Interviewer: What surface does this minibinder cover? Its target is a MerR family transcriptional regulator from Polaribacter, possibly a single domain of it.

The target sequence is MEYNIIASPLANSTYLQNIDYLEMHWSEKEVINFITKVSDIIIILKLSPETFKKWEKDKTIHKVEVLKQITLYYQIATKDVELLLFFNNLQDPNKLNEFLQ

The 75-residue starting binder is MWDFASAIIRILIRELRRGGGDDPEEFEREFERAFSELRRLKEETDDPEEKRVYEIYLRILERLYERFLEKVRRR

Folding the sequences together gives this model.
Amino acid sequence: MEYNIIASPLANSTYLQNIDYLEMHWSEKEVINFITKVSDIIIILKLSPETFKKWEKDKTIHKVEVLKQITLYYQIATKDVELLLFFNNLQDPNKLNEFLQ
Amino acid sequence: MWDFASAIIRILIRELRRGGGDDPEEFEREFERAFSELRRLKEETDDPEEKRVYEIYLRILERLYERFLEKVRRR
């Protein structure tokens, strides 16, 4: 079975915010690395979304490291995988809870 | 935008990192196809965030193509 990928508005906006962050503070090489790794993860999620571990605070949410500083949070539904948030790990962990509440 | 657009750009980036050396004419065809598809996707979407993502992808492809042309010119 192949899952459809959908994304929340927050996932879309944080995807862009992280690209801007990487371009400003790192390099184009890191932007390309980020885009490539997200694409690789999406391929896995379409076929095997249970591959990555569950978030400790809400076991209905899974998480996967995209880059050292950026983690993707997502949920699995009947036919869909919903991307929830691309979180920058250097930010306050309490902000993560606020985003996913 | 989470479907084929990201996969296409990933493949092209990897081919360019390898120097486009296996088949430059095939790289040119793949670039043209990807660039046209991304422009079409950008024009079709009404979502401004989706448009920005496609713009970023197009900009990256343009920079990769410029590097490809520089390699061909240096011989």

Designer: It covers a mostly helical face with a hydrophobic middle and charged edges. Binder W2, in a loop, nestles among target I5, A7, Y15, V38, I42, L83 and F86 and hydrogen-bonds to N12. The binder's first helix passes target S39 and D40, while its third crosses target Y15, L16, I19, I32 and I35, beside the acidic D20, E23 and E28. All the structures and binding effects we discuss are predicted, and none is measured.

Interviewer: How does the mutant I9T/R17Q/I56V/R67Y fare?

Designer: It ranks lower than the start, which remains the current lead. In the first helix, T9 gains a hydrogen bond to target S39, and position 17 has no steady contact either way. In the third, V56 still meets target I19, but Y67 gives up the salt bridge to target E28. No single substitution can be blamed.

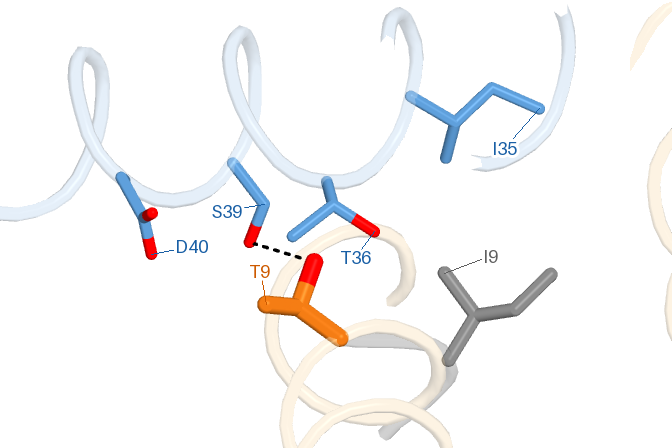
Binder I9T is shown near target I35, T36, S39 and D40, with the old side chain gray, the new one orange and target residues blue. Only one of the repeated predictions is pictured each time, with dashes for its possible hydrogen bonds; the text counts only contacts that most of the models share.

Interviewer: What about R52L/Y57M?

Designer: Computed binding goes down sharply, and the binder cannot be placed reliably. In the current lead's third helix, R52 pairs with target D20, while Y57 hydrogen-bonds to target Y15 and rests on I35. Leucine and methionine cannot reproduce those polar links, which may contribute.

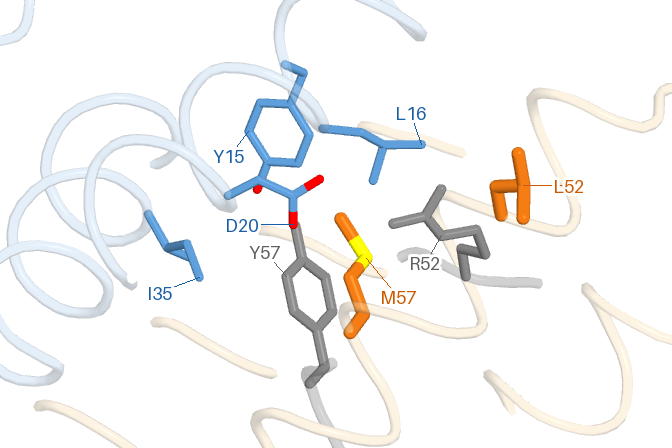
Binder R52L/Y57M appears with target Y15, L16, D20 and I35.

Interviewer: And R10K/R52E?

Designer: This mutant ranks far lower, with no dependable bound structure. R10K keeps a positive charge where the first helix meets target S39, whereas R52E puts an acid where arginine pairs with target D20. Repulsion is plausible, though the substitutions are not separated.

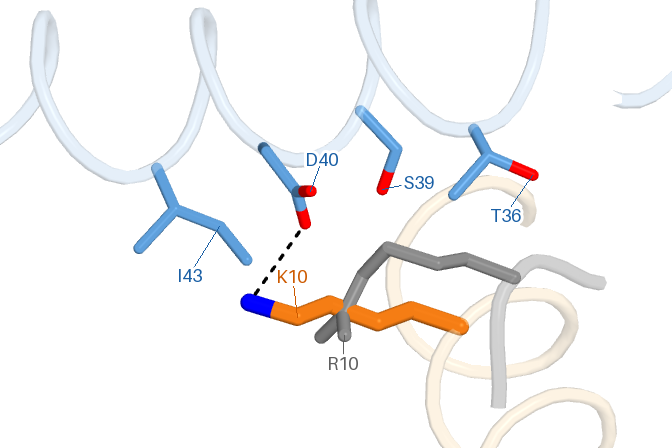
Binder R10K is drawn beside target T36, S39, D40 and I43.

Interviewer: What does V53I/I56K do?

Designer: It is predicted to improve binding and becomes the current lead. In the third helix, the larger I53 keeps valine's contacts with target Y15 and L16 and also reaches N12. K56 still lies against target I19 but adds salt bridges to D20 and E23, which binder R52 and R59 relinquish. Lysine seems suited to this boundary, with its hydrocarbon stem over hydrophobic residues and its charged tip between acids, although the substitutions share the credit.

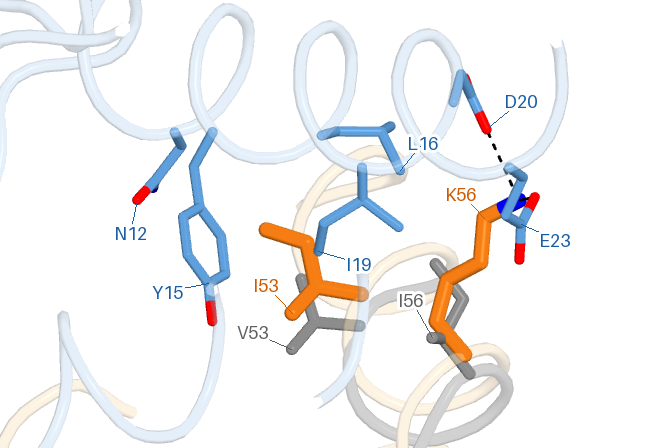
Binder V53I/I56K is shown with target N12, Y15, L16, I19, D20 and E23.

Interviewer: How does D3E/S6D/R10K/K56H compare?

Designer: It ranks far below the current lead, and its placement is uncertain. Histidine is shorter than lysine and mostly neutral, so it probably cannot bridge target D20 and E23. The other substitutions alter loop residue D3, the partner of target K46, and two positions beside target S39, so there may be several causes.

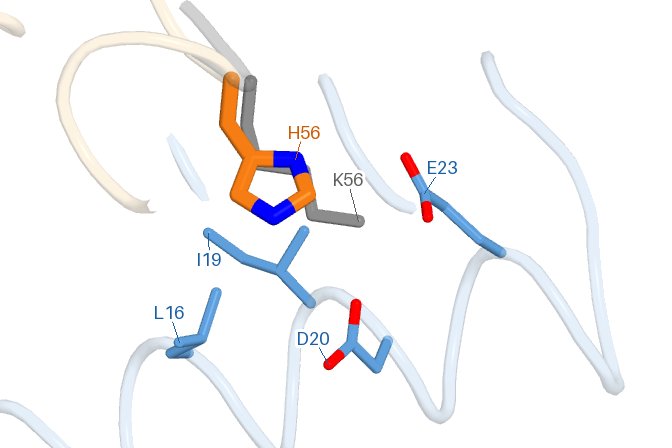
Binder K56H appears beside target L16, I19, D20 and E23.

Interviewer: What happens with W2V/R10H?

Designer: The pair is predicted to impair binding severely, and no trustworthy complex emerges. A small valine is unlikely to fill the hydrophobic pocket around binder W2, and its side chain cannot hydrogen-bond to target N12. Replacing R10, which lies against target S39 and I43, may add to the cost.

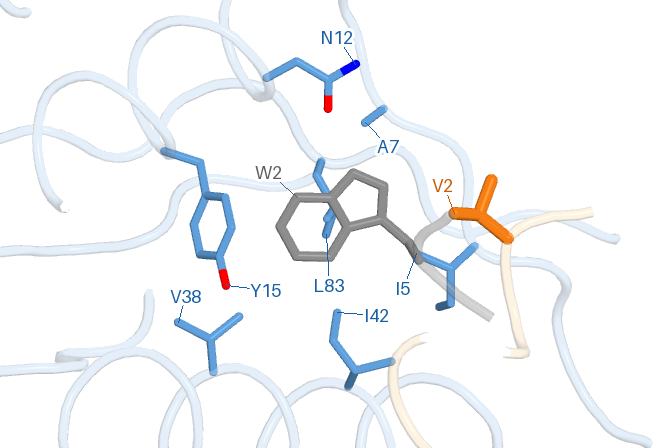
Binder W2V is drawn among target I5, A7, N12, Y15, V38, I42 and L83.

Interviewer: And M1N/R10V?

Designer: Computed binding is about unchanged, so the current lead stays. The binder's first residue makes no lasting contact in either form, and V10 touches target T36 instead of S39 and I43. Binder D3 loses its salt bridge to target K46, while binder R14 gains one to target D40. Arginine at position 10 thus looks replaceable here.

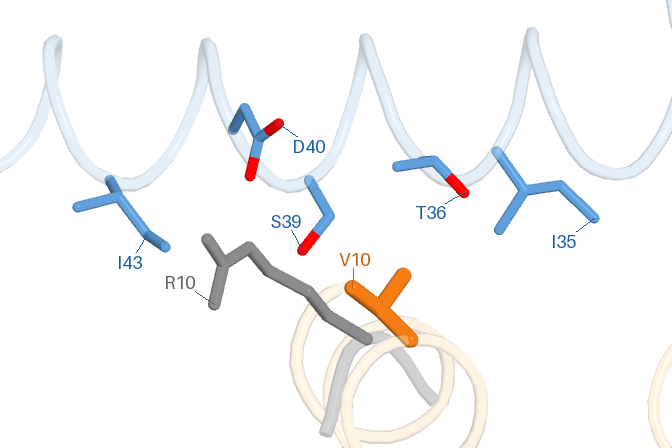
Binder R10V is shown near target I35, T36, S39, D40 and I43.

Interviewer: Where does Y57L/R63Y land?

Designer: It ranks much lower. L57 keeps contact with target I35 but loses tyrosine's packing and hydrogen bond with target Y15. Farther along the third helix, Y63 lies against target E28 and I32 without arginine's salt bridge. Either loss could matter, and the new packing apparently does not compensate.

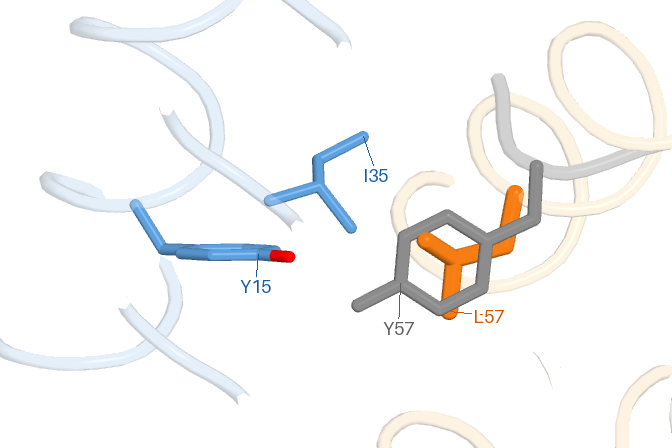
Binder Y57L appears with target Y15 and I35.

Interviewer: What about R63H/L64F?

Designer: Computed binding goes down steeply, leaving no credible bound arrangement. In the current lead, R63 pairs with target E28 and neighboring L64 rests on target I32. Histidine may weaken the pairing and a rigid phenyl ring may fit poorly, but both are guesses from the old contacts.

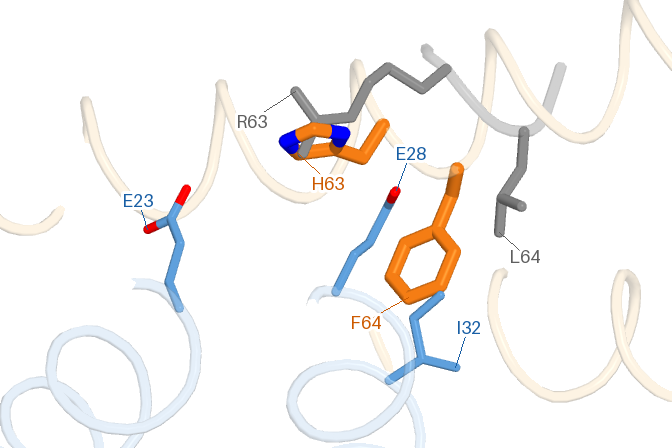
Binder R63H/L64F is drawn with target E23, E28 and I32.

Interviewer: How does W2Y/R10A/R17I/E49P do?

Designer: It ranks far lower, and its contacts cannot be read reliably. Tyrosine is aromatic but may not fill the pocket as tryptophan does. Proline could also distort the third helix where binder E49 meets target S13. With both arginines replaced too, the cause stays unresolved.

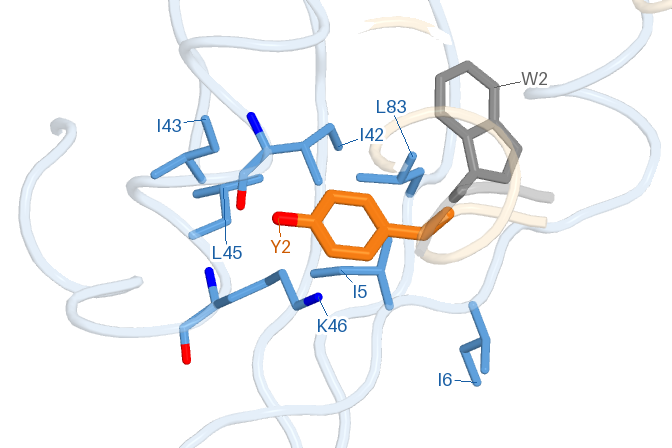
Binder W2Y is shown with target I5, I6, I42, I43, L45, K46 and L83.

Interviewer: And S6L/E49Q?

Designer: Computed binding goes up, and both substitutions are carried forward. In the first helix, S6 only grazes target S39, whereas L6 packs against V38, S39 and I42, plausibly extending the hydrophobic cluster around binder W2. The neutral Q49 keeps contact with target S13 and adds N12. Either or both could supply the gain.

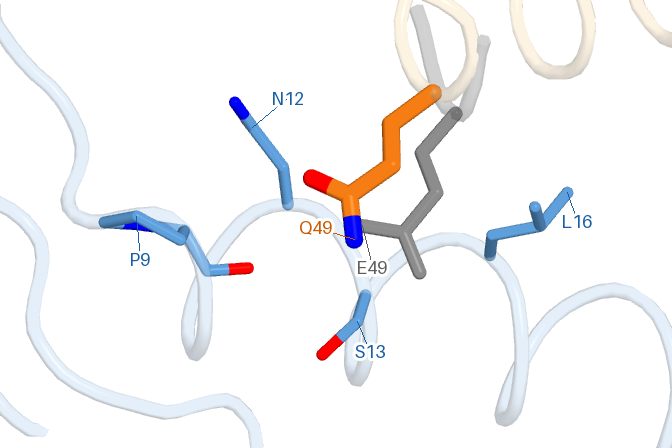
Binder E49Q appears near target P9, N12, S13 and L16.

Interviewer: What comes of I13V/R52Y?

Designer: It is predicted to impair binding greatly. V13, in the first helix, still meets target I32, and Y52 still meets target L16. Some packing disappears elsewhere, including that of binder L6 against target I42, but these modest shifts do not readily explain so large a drop.

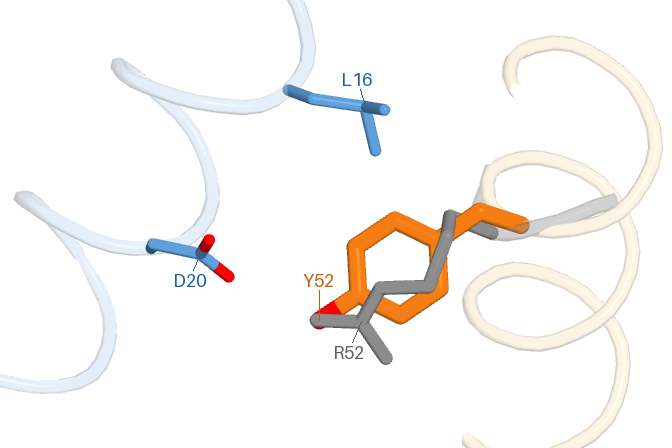
Binder R52Y is drawn beside target L16 and D20.

Interviewer: How about R10Y/R17W/Q49L/I53F?

Designer: This mutant ranks far lower. Y10 loses the salt bridge that R10 now makes with target D40, and L49 only brushes the surface where glutamine fits against target N12 and S13. F53 retains target Y15 and L16, and W17 gains packing against target K29 and I32. Binder L6, however, loses target V38 and S39, suggesting that the added bulk disturbs the fit.

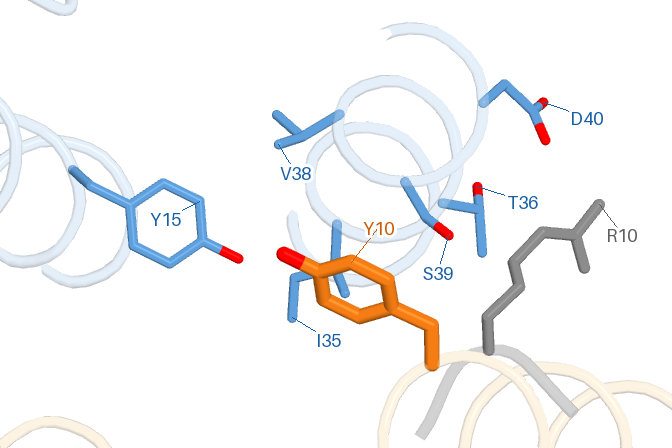
Binder R10Y is shown with target Y15, I35, T36, V38, S39 and D40.

Interviewer: What does R63G/R67A do?

Designer: It ranks about level with the current lead and is not kept. Both third-helix arginines form salt bridges to target E28, and neither replacement holds a contact. Those bridges therefore seem dispensable, which points toward Y57L and L64F as the likelier problems in the earlier pairs involving position 63.

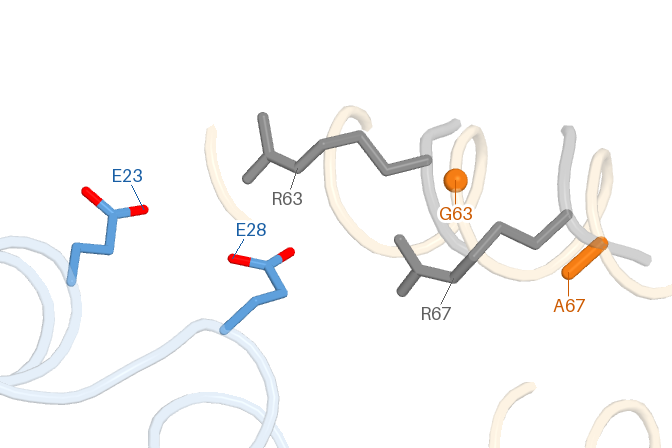
Binder R63G/R67A appears with target E23 and E28.

Interviewer: And D3N/R10H?

Designer: Computed binding goes down a long way, with no convincing placement of the binder. D3 pairs with target K46 and R10 with target D40, and both replacements are largely neutral. M1N/R10V lacks these bridges without a penalty, though it has binder R14 on target D40, so lost charge pairing is only a tentative explanation.

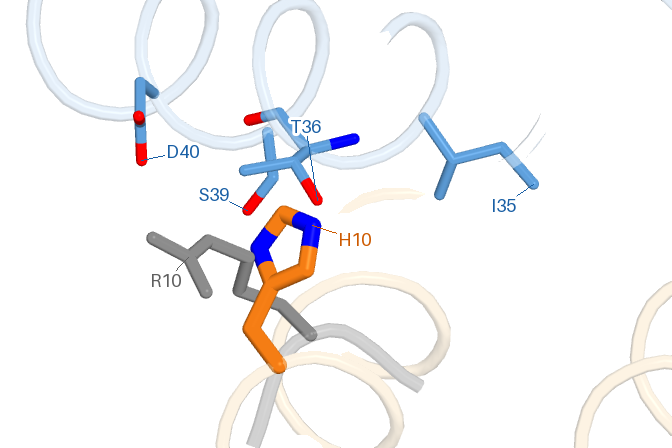
Binder R10H is drawn near target I35, T36, S39 and D40.

Interviewer: How does F4Y/A7Q/R10K/D47N fare?

Designer: It ranks higher and becomes the current lead. K10 preserves the contact with target S39 and the salt bridge to D40, while letting go of T36. In the first helix, Y4 makes no steady contact and Q7 just reaches target S39; loop residue N47 skims target N12 as aspartate does. Binder Q49 shifts from target S13 to P9, but no contact clearly explains the gain. Lysine at position 10 is evidently acceptable here, despite appearing in earlier low-ranking mutants.

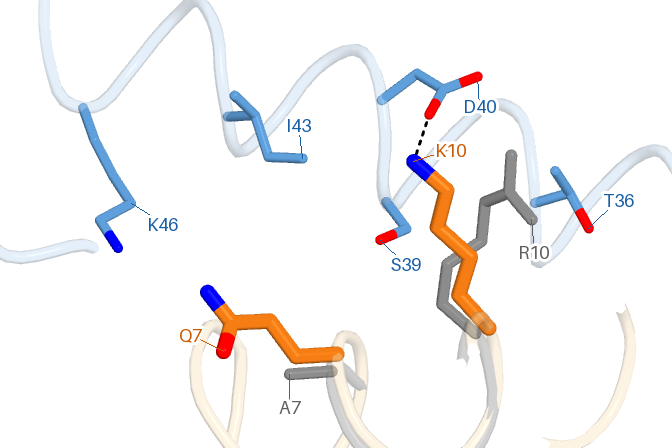
Binder A7Q/R10K is shown with target T36, S39, D40, I43 and K46.

Interviewer: What about R63Q/L64K?

Designer: It is predicted to impair binding heavily, and the bound geometry is uncertain. Glutamine removes the charge that pairs with target E23 and E28, while lysine puts a charge where leucine covers target I32. Since position 63 tolerates glycine in an earlier mutant, I suspect L64K more.

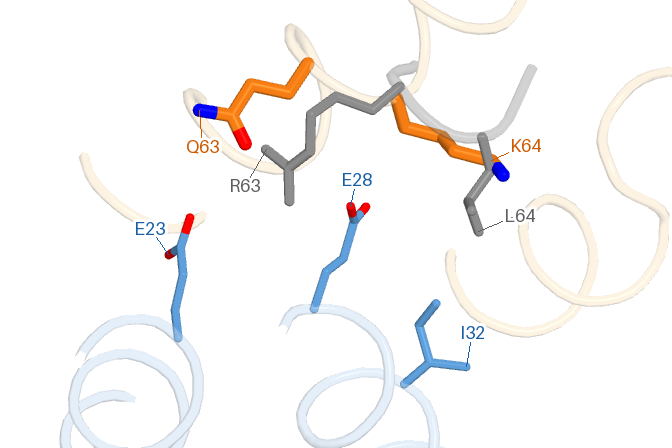
Binder R63Q/L64K appears beside target E23, E28 and I32.

Interviewer: And E30L/L64Q?

Designer: Computed binding holds roughly steady, and neither substitution is adopted. Position 30, in the second helix, has no stable target contact before or after. Q64 keeps the packing against target I32 and adds a hydrogen bond to E28, so this site can accept a neutral polar side chain.

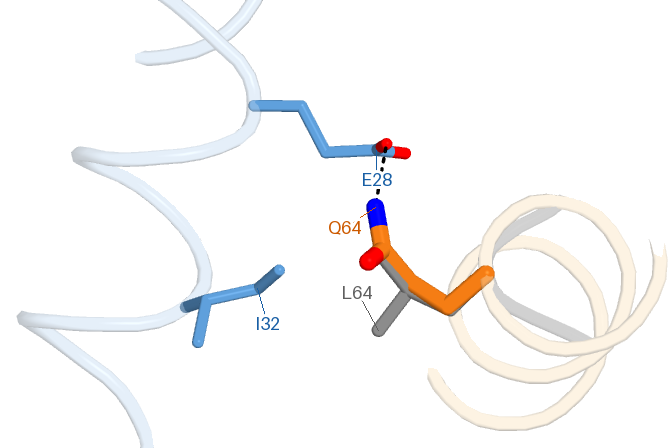
Binder L64Q is drawn with target E28 and I32.

Interviewer: Where does R52K/K56Q land?

Designer: It ranks lower, so the current lead stands. K52 touches target L16 just as arginine does. Q56 trades the salt bridges to target D20 and E23, and the packing against I19, for a hydrogen bond to D20. That exchange is the likelier cause, although binder W2 also loses target I5 and A7.

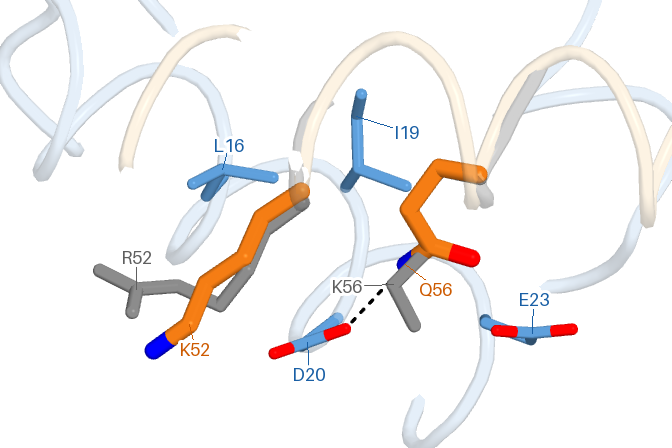
Binder R52K/K56Q is shown near target L16, I19, D20 and E23.

Interviewer: Which design ranks highest overall?

Designer: The one carrying F4Y/S6L/A7Q/R10K/D47N/E49Q/V53I/I56K. It ranks far higher than the start, and its interface is predicted with confidence.

Its sequence is MWDYALQIIKILIRELRRGGGDDPEEFEREFERAFSELRRLKEETDNPQEKRIYEKYLRILERLYERFLEKVRRR

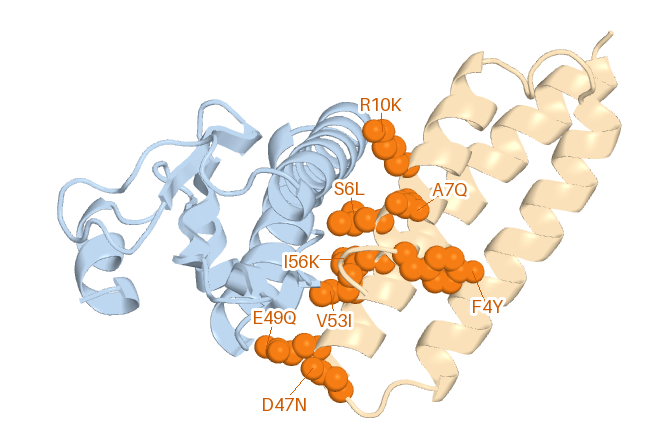
The whole final complex has the target in pale blue and the binder in pale orange, with side chains that differ from the start as orange spheres.

Interviewer: What does this target want from a binder?

Designer: The predictions favor a closely fitted hydrophobic center: W2 in the pocket lined by target Y15, V38, L83 and F86, L6 against target V38 and I42, I53 over target Y15 and L16, and Y57 offering both a ring and a hydrogen bond to target Y15. Around it, they favor complementary polar groups: K56 between target D20 and E23, a basic residue at position 10 near target D40, D3 beside target K46, and Q49 at target P9 and N12. The salt bridges to target E28 appear optional, and position 64 accepts leucine or glutamine against target I32.

They disfavor mutants that shrink binder W2, strip the ring from Y57, neutralize K56, replace R52 with an acidic or hydrophobic residue, put phenylalanine or lysine at position 64, or crowd the interface with several new aromatic rings. Because the substitutions all come in combinations, each preference for a single position remains an inference.